# Side-chain changes in a nanobody designed against a TniQ family protein

The target is a TniQ family protein from Arcobacteraceae, or possibly one domain of it. Its site combines helices and loops, and the binder is a 118-residue nanobody. Both the structures and the effects on binding are computed, and neither has been tested by experiment.

Target sequence: MISHVSRFIDLNNRKFIIRPKPEDDELLSSWLVRVARAHLTHTTSFTNMHFKEYKANIIWQRDLDIWCPDSLIKRLSFKSGYSENIIFNMTLRSLEGIIADKITGKTNTPNIRALGNYCHIKTKGGLMYCPECLKEDKIAYFRKIWRLEKHSVCYKHNINLLDRCSNCLTPLTISKSYEEKSFVYCYKCGEKIIS

Starting nanobody: QVQLVETGGGLVQAGGSLRLSCATSGFEVALFSLGWYRQAPGKERELVASIRVNGSIDYADSVKGRFTISRDNAKNTISLEMNSLKPDDTAVYYCNIIDGDNRAIDNWGQGTQVTVSS

Backbone model:
């Protein structure tokens, strides 16, 4: 076994070994999942090993893209070598004053789709995607605009954004994975969401 | 539906200035990366200035220091201020949404003609 971290390596104070470049319109959650996958590690295990000051799994139990506190931004900047501004700009907090007056993470934010389980006549997931964009990407990633209520149609491909796996209809959960596969594979059934 | 309307072109003598404007509808300029392209007769369209969603700005070497791209979120416009114009800047200028690889979407406006006389 060679992929595990031995007990004599303290990852909490270590920089990431592999540092994928964030896209300028990318969600923080998307980028952090790509970091974990580059290290061949499940997302929650990866963040638990690197951020021991947080209760286990807490980073993913909240809406990271809205919730991400300044202290975590500073830690991610140290870990990745990218500036705090680059990290902040991947959060939906960076859209304060543009899509909503305040984006605090304490309450539902207008114009941002909620990620929590909401069920009524029609339930839609809060993270959506354009399968054509993901196919065309050199490295697939999720865009900040795919979290916004006003953006339900891909501006590039003029198709409706999707919120779930087309095979098993499981809604997207970006932090979950089928084994160590990337987030373009459905975490439940293992099929590609981009068909 | 995304629409882009370029204005502000015209005839100007070398060394002069022009300010181009791109009125947009169907999207918020604050949420997208945008660029100015130009196409001279017989040449391919080229990106001359870009402003990313994160605010990063880039210019083609041929216009750096002379052109300034800006974004006005309240008016939902982007602009290109062109100073110290040269005859080589003569072209039809277009604005467009650009993706992460600086590739424009396939949805072009009419453009605005800039002609720089010597």
């Amino acid at each position: 076994m060679i992929s595990h971290v031995s007990r004599f390596i303290d990852l909490n104070n270590r920089k990431f070994i592999i540092r994928p470049k964030p896209e300028d319109d990318e969600l923080l959650s998307s980028w952090l999942v790509r970091v974990a996958r580059a290290h061949l590690t499940h997302t929650t295990s990866f963040t638990n090993m690197h951020f021991k000051e947080y209760k286990a799994n807490i980073i993913w139990q909240r809406d990271l893209d809205i919730w991400c506190p300044d202290s975590l931004i500073k830690r991610l900047s140290f870990k990745s070598g990218y500036s705090e501004n680059i990290i902040f700009n991947m959060t939906l907090r960076s859209l304060e004053g543009i899509i909503a007056d305040k984006i605090t993470g304490k309450t539902n934010t207008p114009n941002i789709r909620a990620l929590g389980n909401y069920c009524h006549i029609k339930t839609k997931g809060g993270l959506m995607y354009c399968p054509e964009c993901l196919k065309e990407d050199k490295i697939a990633y999720f865009r900040k605009i795919w979290r916004l209520e006003k953006h339900s149609v891909c501006y590039k491909h003029n198709i409706n954004l999707l919120d779930r796996c087309s095979n098993c209809l499981t809604p997207l959960t970006i932090s979950k994975s089928y084994e160590e596969k990337s987030f373009v594979y459905c975490y439940k059934c293992g099929e590609k969401i981009i068909s | 539906q995304v629409q882009l309307v370029e204005t502000g072109g015209g005839l100007v003598q070398a060394g002069g200035s022009l300010r181009l404007s791109c009125a947009t509808s169907g999207f918020e300029v604050a949420l997208f990366s945008l660029g100015w392209y130009r196409q001279a007769p017989g040449k391919e369209r080229e990106l001359v200035a870009s402003i990313r969603v994160n605010g990063s700005i880039d210019y083609a070497d041929s216009v750096k220091g002379r052109f300034t791209i800006s974004r006005d979120n309240a008016k939902n416009t982007i602009s290109l201020e062109m100073n110290s114009l040269k005859p080589d800047d003569t072209a039809v200028y277009y604005c467009n949404i650009i993706d992460g690889d600086n590739r424009a979407i396939d949805n072009w406006g009419q453009g605005t003609q800039v002609t720089v006389s010597s």

Numbering is sequential along each chain and follows no antibody scheme. The site includes target L95, K144 and I145 in helices, and D24, I98, I99, L148, K150, H151, Y155 and K156 in loops. Each step changes the nanobody and is compared with the parent sequence, the best design so far.

## 1. Positions 99 and 100

The first step changes D to W at position 99 and G to L at position 100, both in CDR3. D99 forms a salt bridge with target K156, while G100 grazes target E23.

Predicted affinity decreases sharply, and the parent sequence stays. The variant cannot be placed reliably on the target. Losing the charge pair or adding bulk could be responsible, but the two effects cannot be separated.

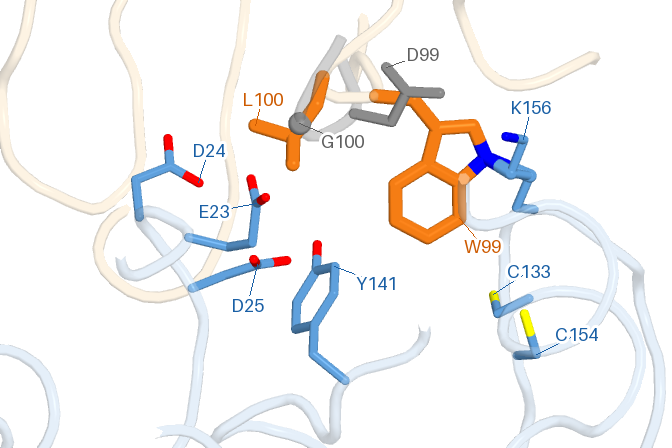
D to W at position 99 and G to L at position 100 near target E23 and K156, with old side chains gray, new ones orange and target residues blue. Throughout, dashed lines are the polar contacts of just the one model drawn; the text counts only contacts that most of the models share.

## 2. Position 31

In CDR1, L31 lies against target L95, I98, I99, I145 and H151. The change is L to S at position 31.

It is predicted to be severely damaging and is discarded. No dependable binding geometry emerges, probably because a small, polar serine leaves this largely hydrophobic patch uncovered.

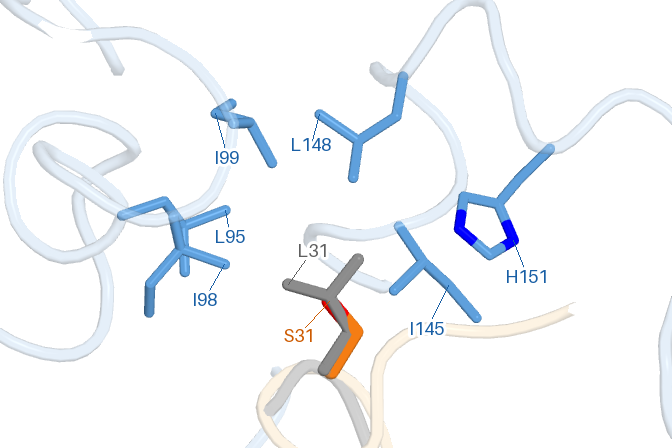
L to S at position 31, overlaid on the parent's pose, near target L95, I98, I99 and I145.

## 3. Position 31

Next comes L to H at position 31, replacing the same leucine amid target L95, I98, I99 and I145.

This variant also underperforms badly in silico and is dropped. Its placement is again uncertain. Histidine has more bulk than serine, but its flat, polar ring presumably suits these aliphatic neighbors poorly.

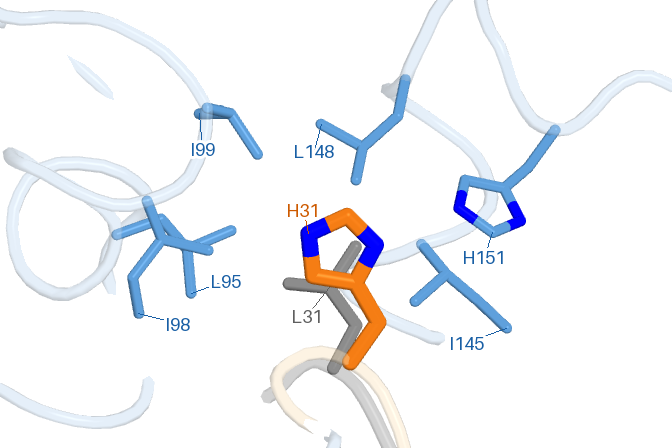
L to H at position 31, overlaid on the parent's pose, near target L95, I145 and H151.

## 4. Position 97

I97 in CDR3 rests against target Y155. This step changes I to Q at position 97.

The result is computed to be unfavorable, so isoleucine stays. Q97 makes only marginal contact with Y155, suggesting that the ring prefers a hydrocarbon partner to a flexible amide.

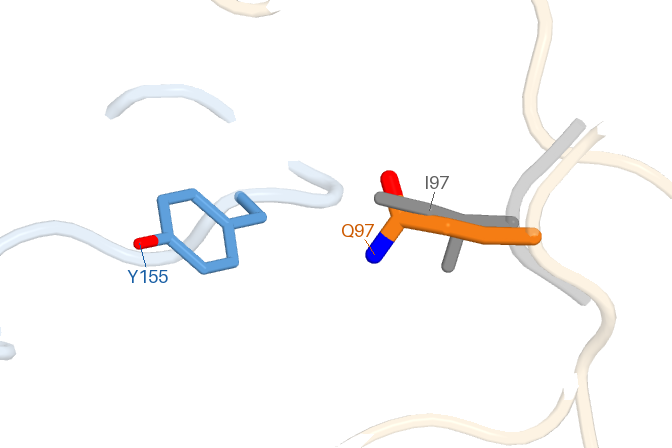
I to Q at position 97, beside target Y155.

## 5. Position 33

The change is S to T at position 33, where the CDR1 serine hydrogen-bonds to target D24.

Predicted affinity decreases, and serine is retained. T33 only brushes D24, without the hydrogen bond. Its extra methyl group may keep the hydroxyl from facing the carboxylate.

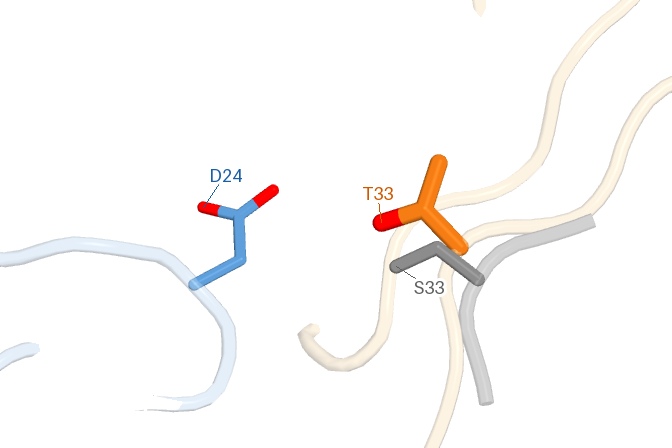
S to T at position 33, beside target D24.

## 6. Position 52

R52 in CDR2 forms a salt bridge with target D24. Here the change is R to Y at position 52.

It is predicted to be tolerated, with no clear gain, and is not adopted. Y52 leans against D24, the nanobody's V53 backbone gains a hydrogen bond to that residue, and its D99 gains a salt bridge with target R143. These contacts may offset the lost charge pair.

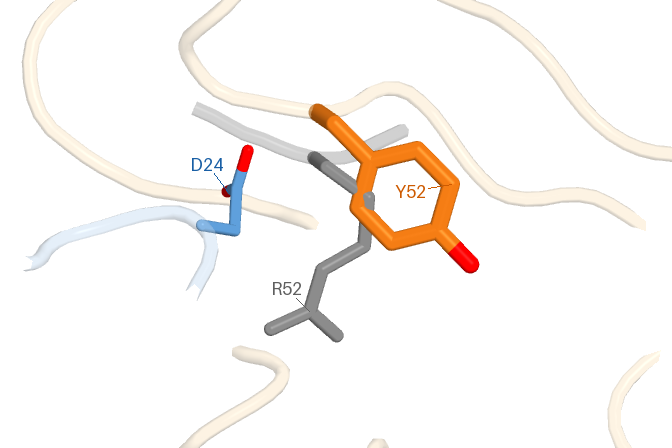
R to Y at position 52, beside target D24.

## 7. Position 27

This step changes F to L at position 27, a CDR1 residue with no steady target contact.

The change is predicted to be advantageous, and the variant becomes the parent sequence. L27 itself just reaches target H151, but the binding pose shifts: nanobody E28 gains a salt bridge with target K150, and L31 meets target K144. The benefit may be indirect, with the smaller side chain letting the loop settle differently.

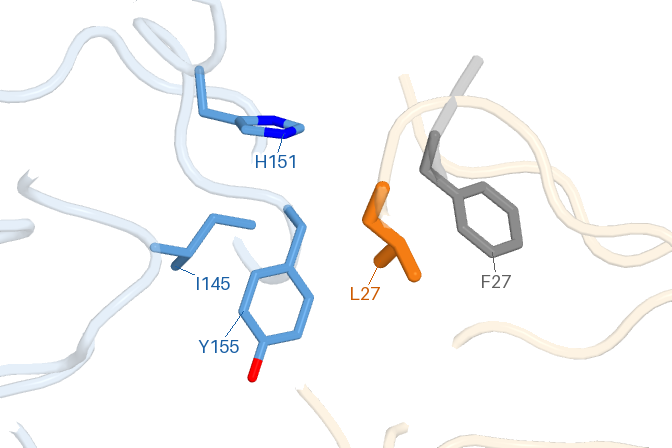
F to L at position 27, near target I145, H151 and Y155.

## 8. Positions 31 and 105

Two changes come together: L to Y at position 31 and I to L at position 105. L31 now contacts target L95, K144, I145 and L148, while I105 in CDR3 lies against target Y155 and K156.

The pair is computed to be strongly unfavorable and is set aside. No reliable complex is obtained. Tyrosine may be too large and polar for the patch, although a contribution from L105 cannot be excluded.

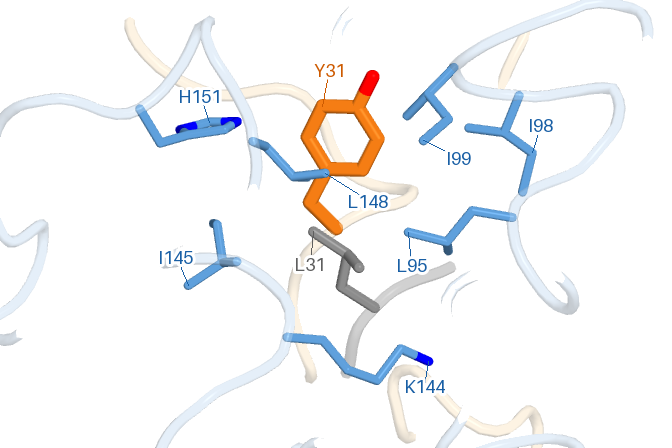
L to Y at position 31, near target L95, K144, I145 and L148.

## 9. Positions 31 and 32

This step combines L to V at position 31 with F to I at position 32. L31 contacts target L95, K144, I145 and L148, and its CDR1 neighbor F32 touches target I145 and Y155.

The variant outperforms the parent sequence in silico and replaces it. V31 keeps L95, I145 and L148, while I32 keeps Y155. Elsewhere, nanobody L27 settles against target H151 and the V53 backbone hydrogen-bonds to target D24, though E28 loses its salt bridge. Smaller hydrophobic side chains may seat the loop better, but this step cannot credit either change alone.

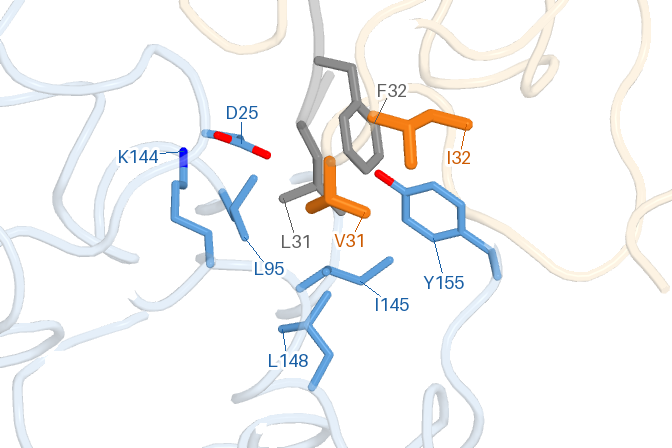
L to V at position 31 and F to I at position 32, near target L95, I145, L148 and Y155.

## 10. Position 28

E28 in CDR1 now only skims target I98, I99 and H151. The change is E to D at position 28.

Predicted affinity is essentially unchanged, so the parent sequence stands. D28 hydrogen-bonds to H151, but apparently gains little by it, perhaps because the carboxylate must give up bonds to water.

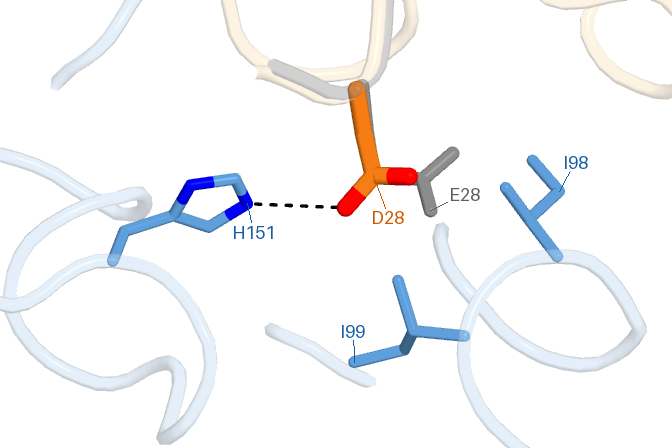
E to D at position 28, near target I98, I99 and H151.

## 11. Position 32

The next change is I to P at position 32, replacing a side chain that rests on target Y155.

Predicted affinity decreases steeply, and isoleucine remains. The variant has no well-defined position on the target. Proline restricts the backbone and lacks an amide hydrogen, so it probably distorts CDR1.

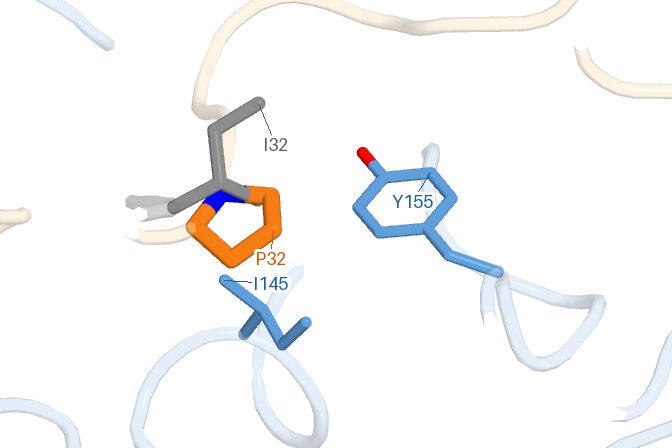
I to P at position 32, near target I145 and Y155.

## 12. Position 28

This step changes E to F at position 28, where glutamate lightly touches target I98, I99 and H151.

The change is computed to be favorable and is carried forward. F28 nestles against target I99, K150 and H151. Its ring probably buries surface that neither acidic residue covers well, outweighing the loss of a hydrogen bond from the nanobody's N54 backbone to target N89 and a salt bridge from its D101 to target K138.

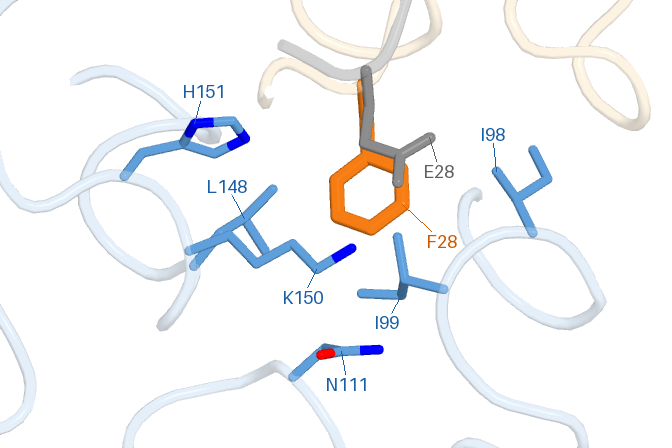
E to F at position 28, near target I99, K150 and H151.

## 13. Position 30

A30 in CDR1 sits against target I98. The change is A to F at position 30.

The variant underperforms in silico, and alanine is kept. F30 reaches target L95 and I99 as well as I98, so the contacts do not explain the loss. Crowding is one possibility.

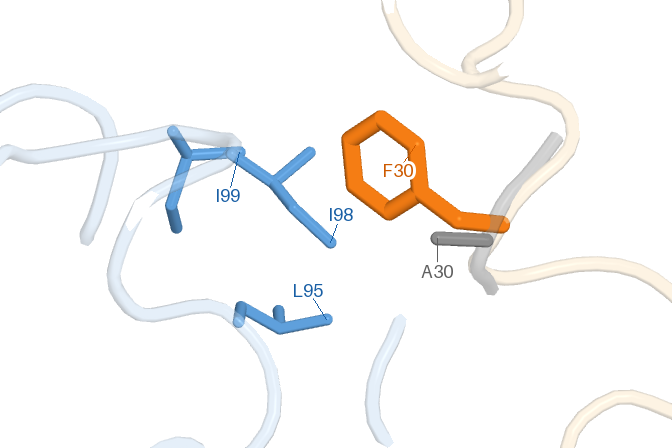
A to F at position 30, near target L95, I98 and I99.

## 14. Positions 28 and 105

Here F to D at position 28 accompanies I to P at position 105. F28 contacts target I99, K150 and H151, and I105 contacts target Y155 and K156.

The combination is predicted to be highly damaging and is not kept. D28 hydrogen-bonds to H151 but gives up the ring's packing, while P105 scarcely reaches Y155 and K156. Both losses plausibly contribute, despite a new backbone hydrogen bond between nanobody N54 and target D24.

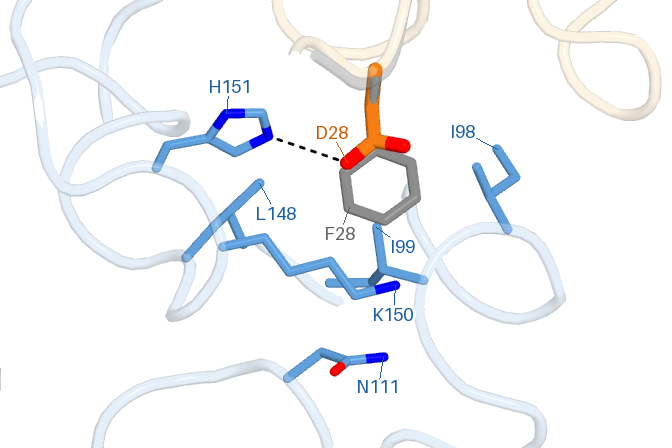
F to D at position 28, near target I99, K150 and H151.

## 15. Position 31

This step changes V to L at position 31, where valine contacts target L95, I145 and L148.

The effect is computed to be about neutral, and valine stays. L31 adds contact with target K144, while nanobody F28 loses its packing with target H151. Either aliphatic residue seems to fit, which suggests that the gain in step 9 owes more to I32.

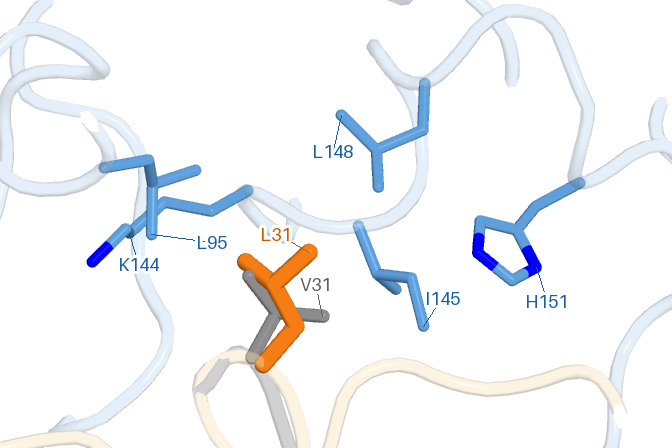
V to L at position 31, near target L95, K144, I145 and L148.

## What the target wants from a binder

The best design comes from step 12 and carries L27, F28, V31 and I32, all in CDR1. It far outperforms the starting nanobody in silico, and its interface is modeled with confidence.

Final nanobody: QVQLVETGGGLVQAGGSLRLSCATSGLFVAVISLGWYRQAPGKERELVASIRVNGSIDYADSVKGRFTISRDNAKNTISLEMNSLKPDDTAVYYCNIIDGDNRAIDNWGQGTQVTVSS

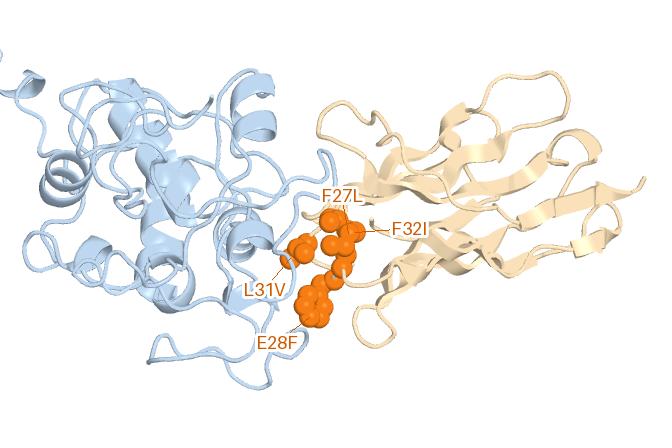
The whole final complex, with the target pale blue, the nanobody pale orange and side chains that differ from the start as orange spheres.

The predictions favor a closely fitted, hydrophobic CDR1. Position 31 suits valine or leucine against target L95, I145 and L148. Position 28 prefers phenylalanine to an acidic residue beside target I99, K150 and H151, while position 30 does better with alanine than phenylalanine against target I98. Target Y155 is met by aliphatic side chains: nanobody L27, I32, I97 and I105.

Among the polar contacts, the predictions favor serine at position 33 for its hydrogen bond to target D24, while position 52 accepts arginine or tyrosine. The salt bridge from nanobody D99 to target K156 persists, although its value is never isolated.

The changes predicted to be worth avoiding are polar residues at positions 31 and 97, proline at 32, threonine at 33 and a bulky ring at 30. Tryptophan at 99, leucine at 100, tyrosine at 31 and leucine or proline at 105 are suspect, but appear only in paired changes.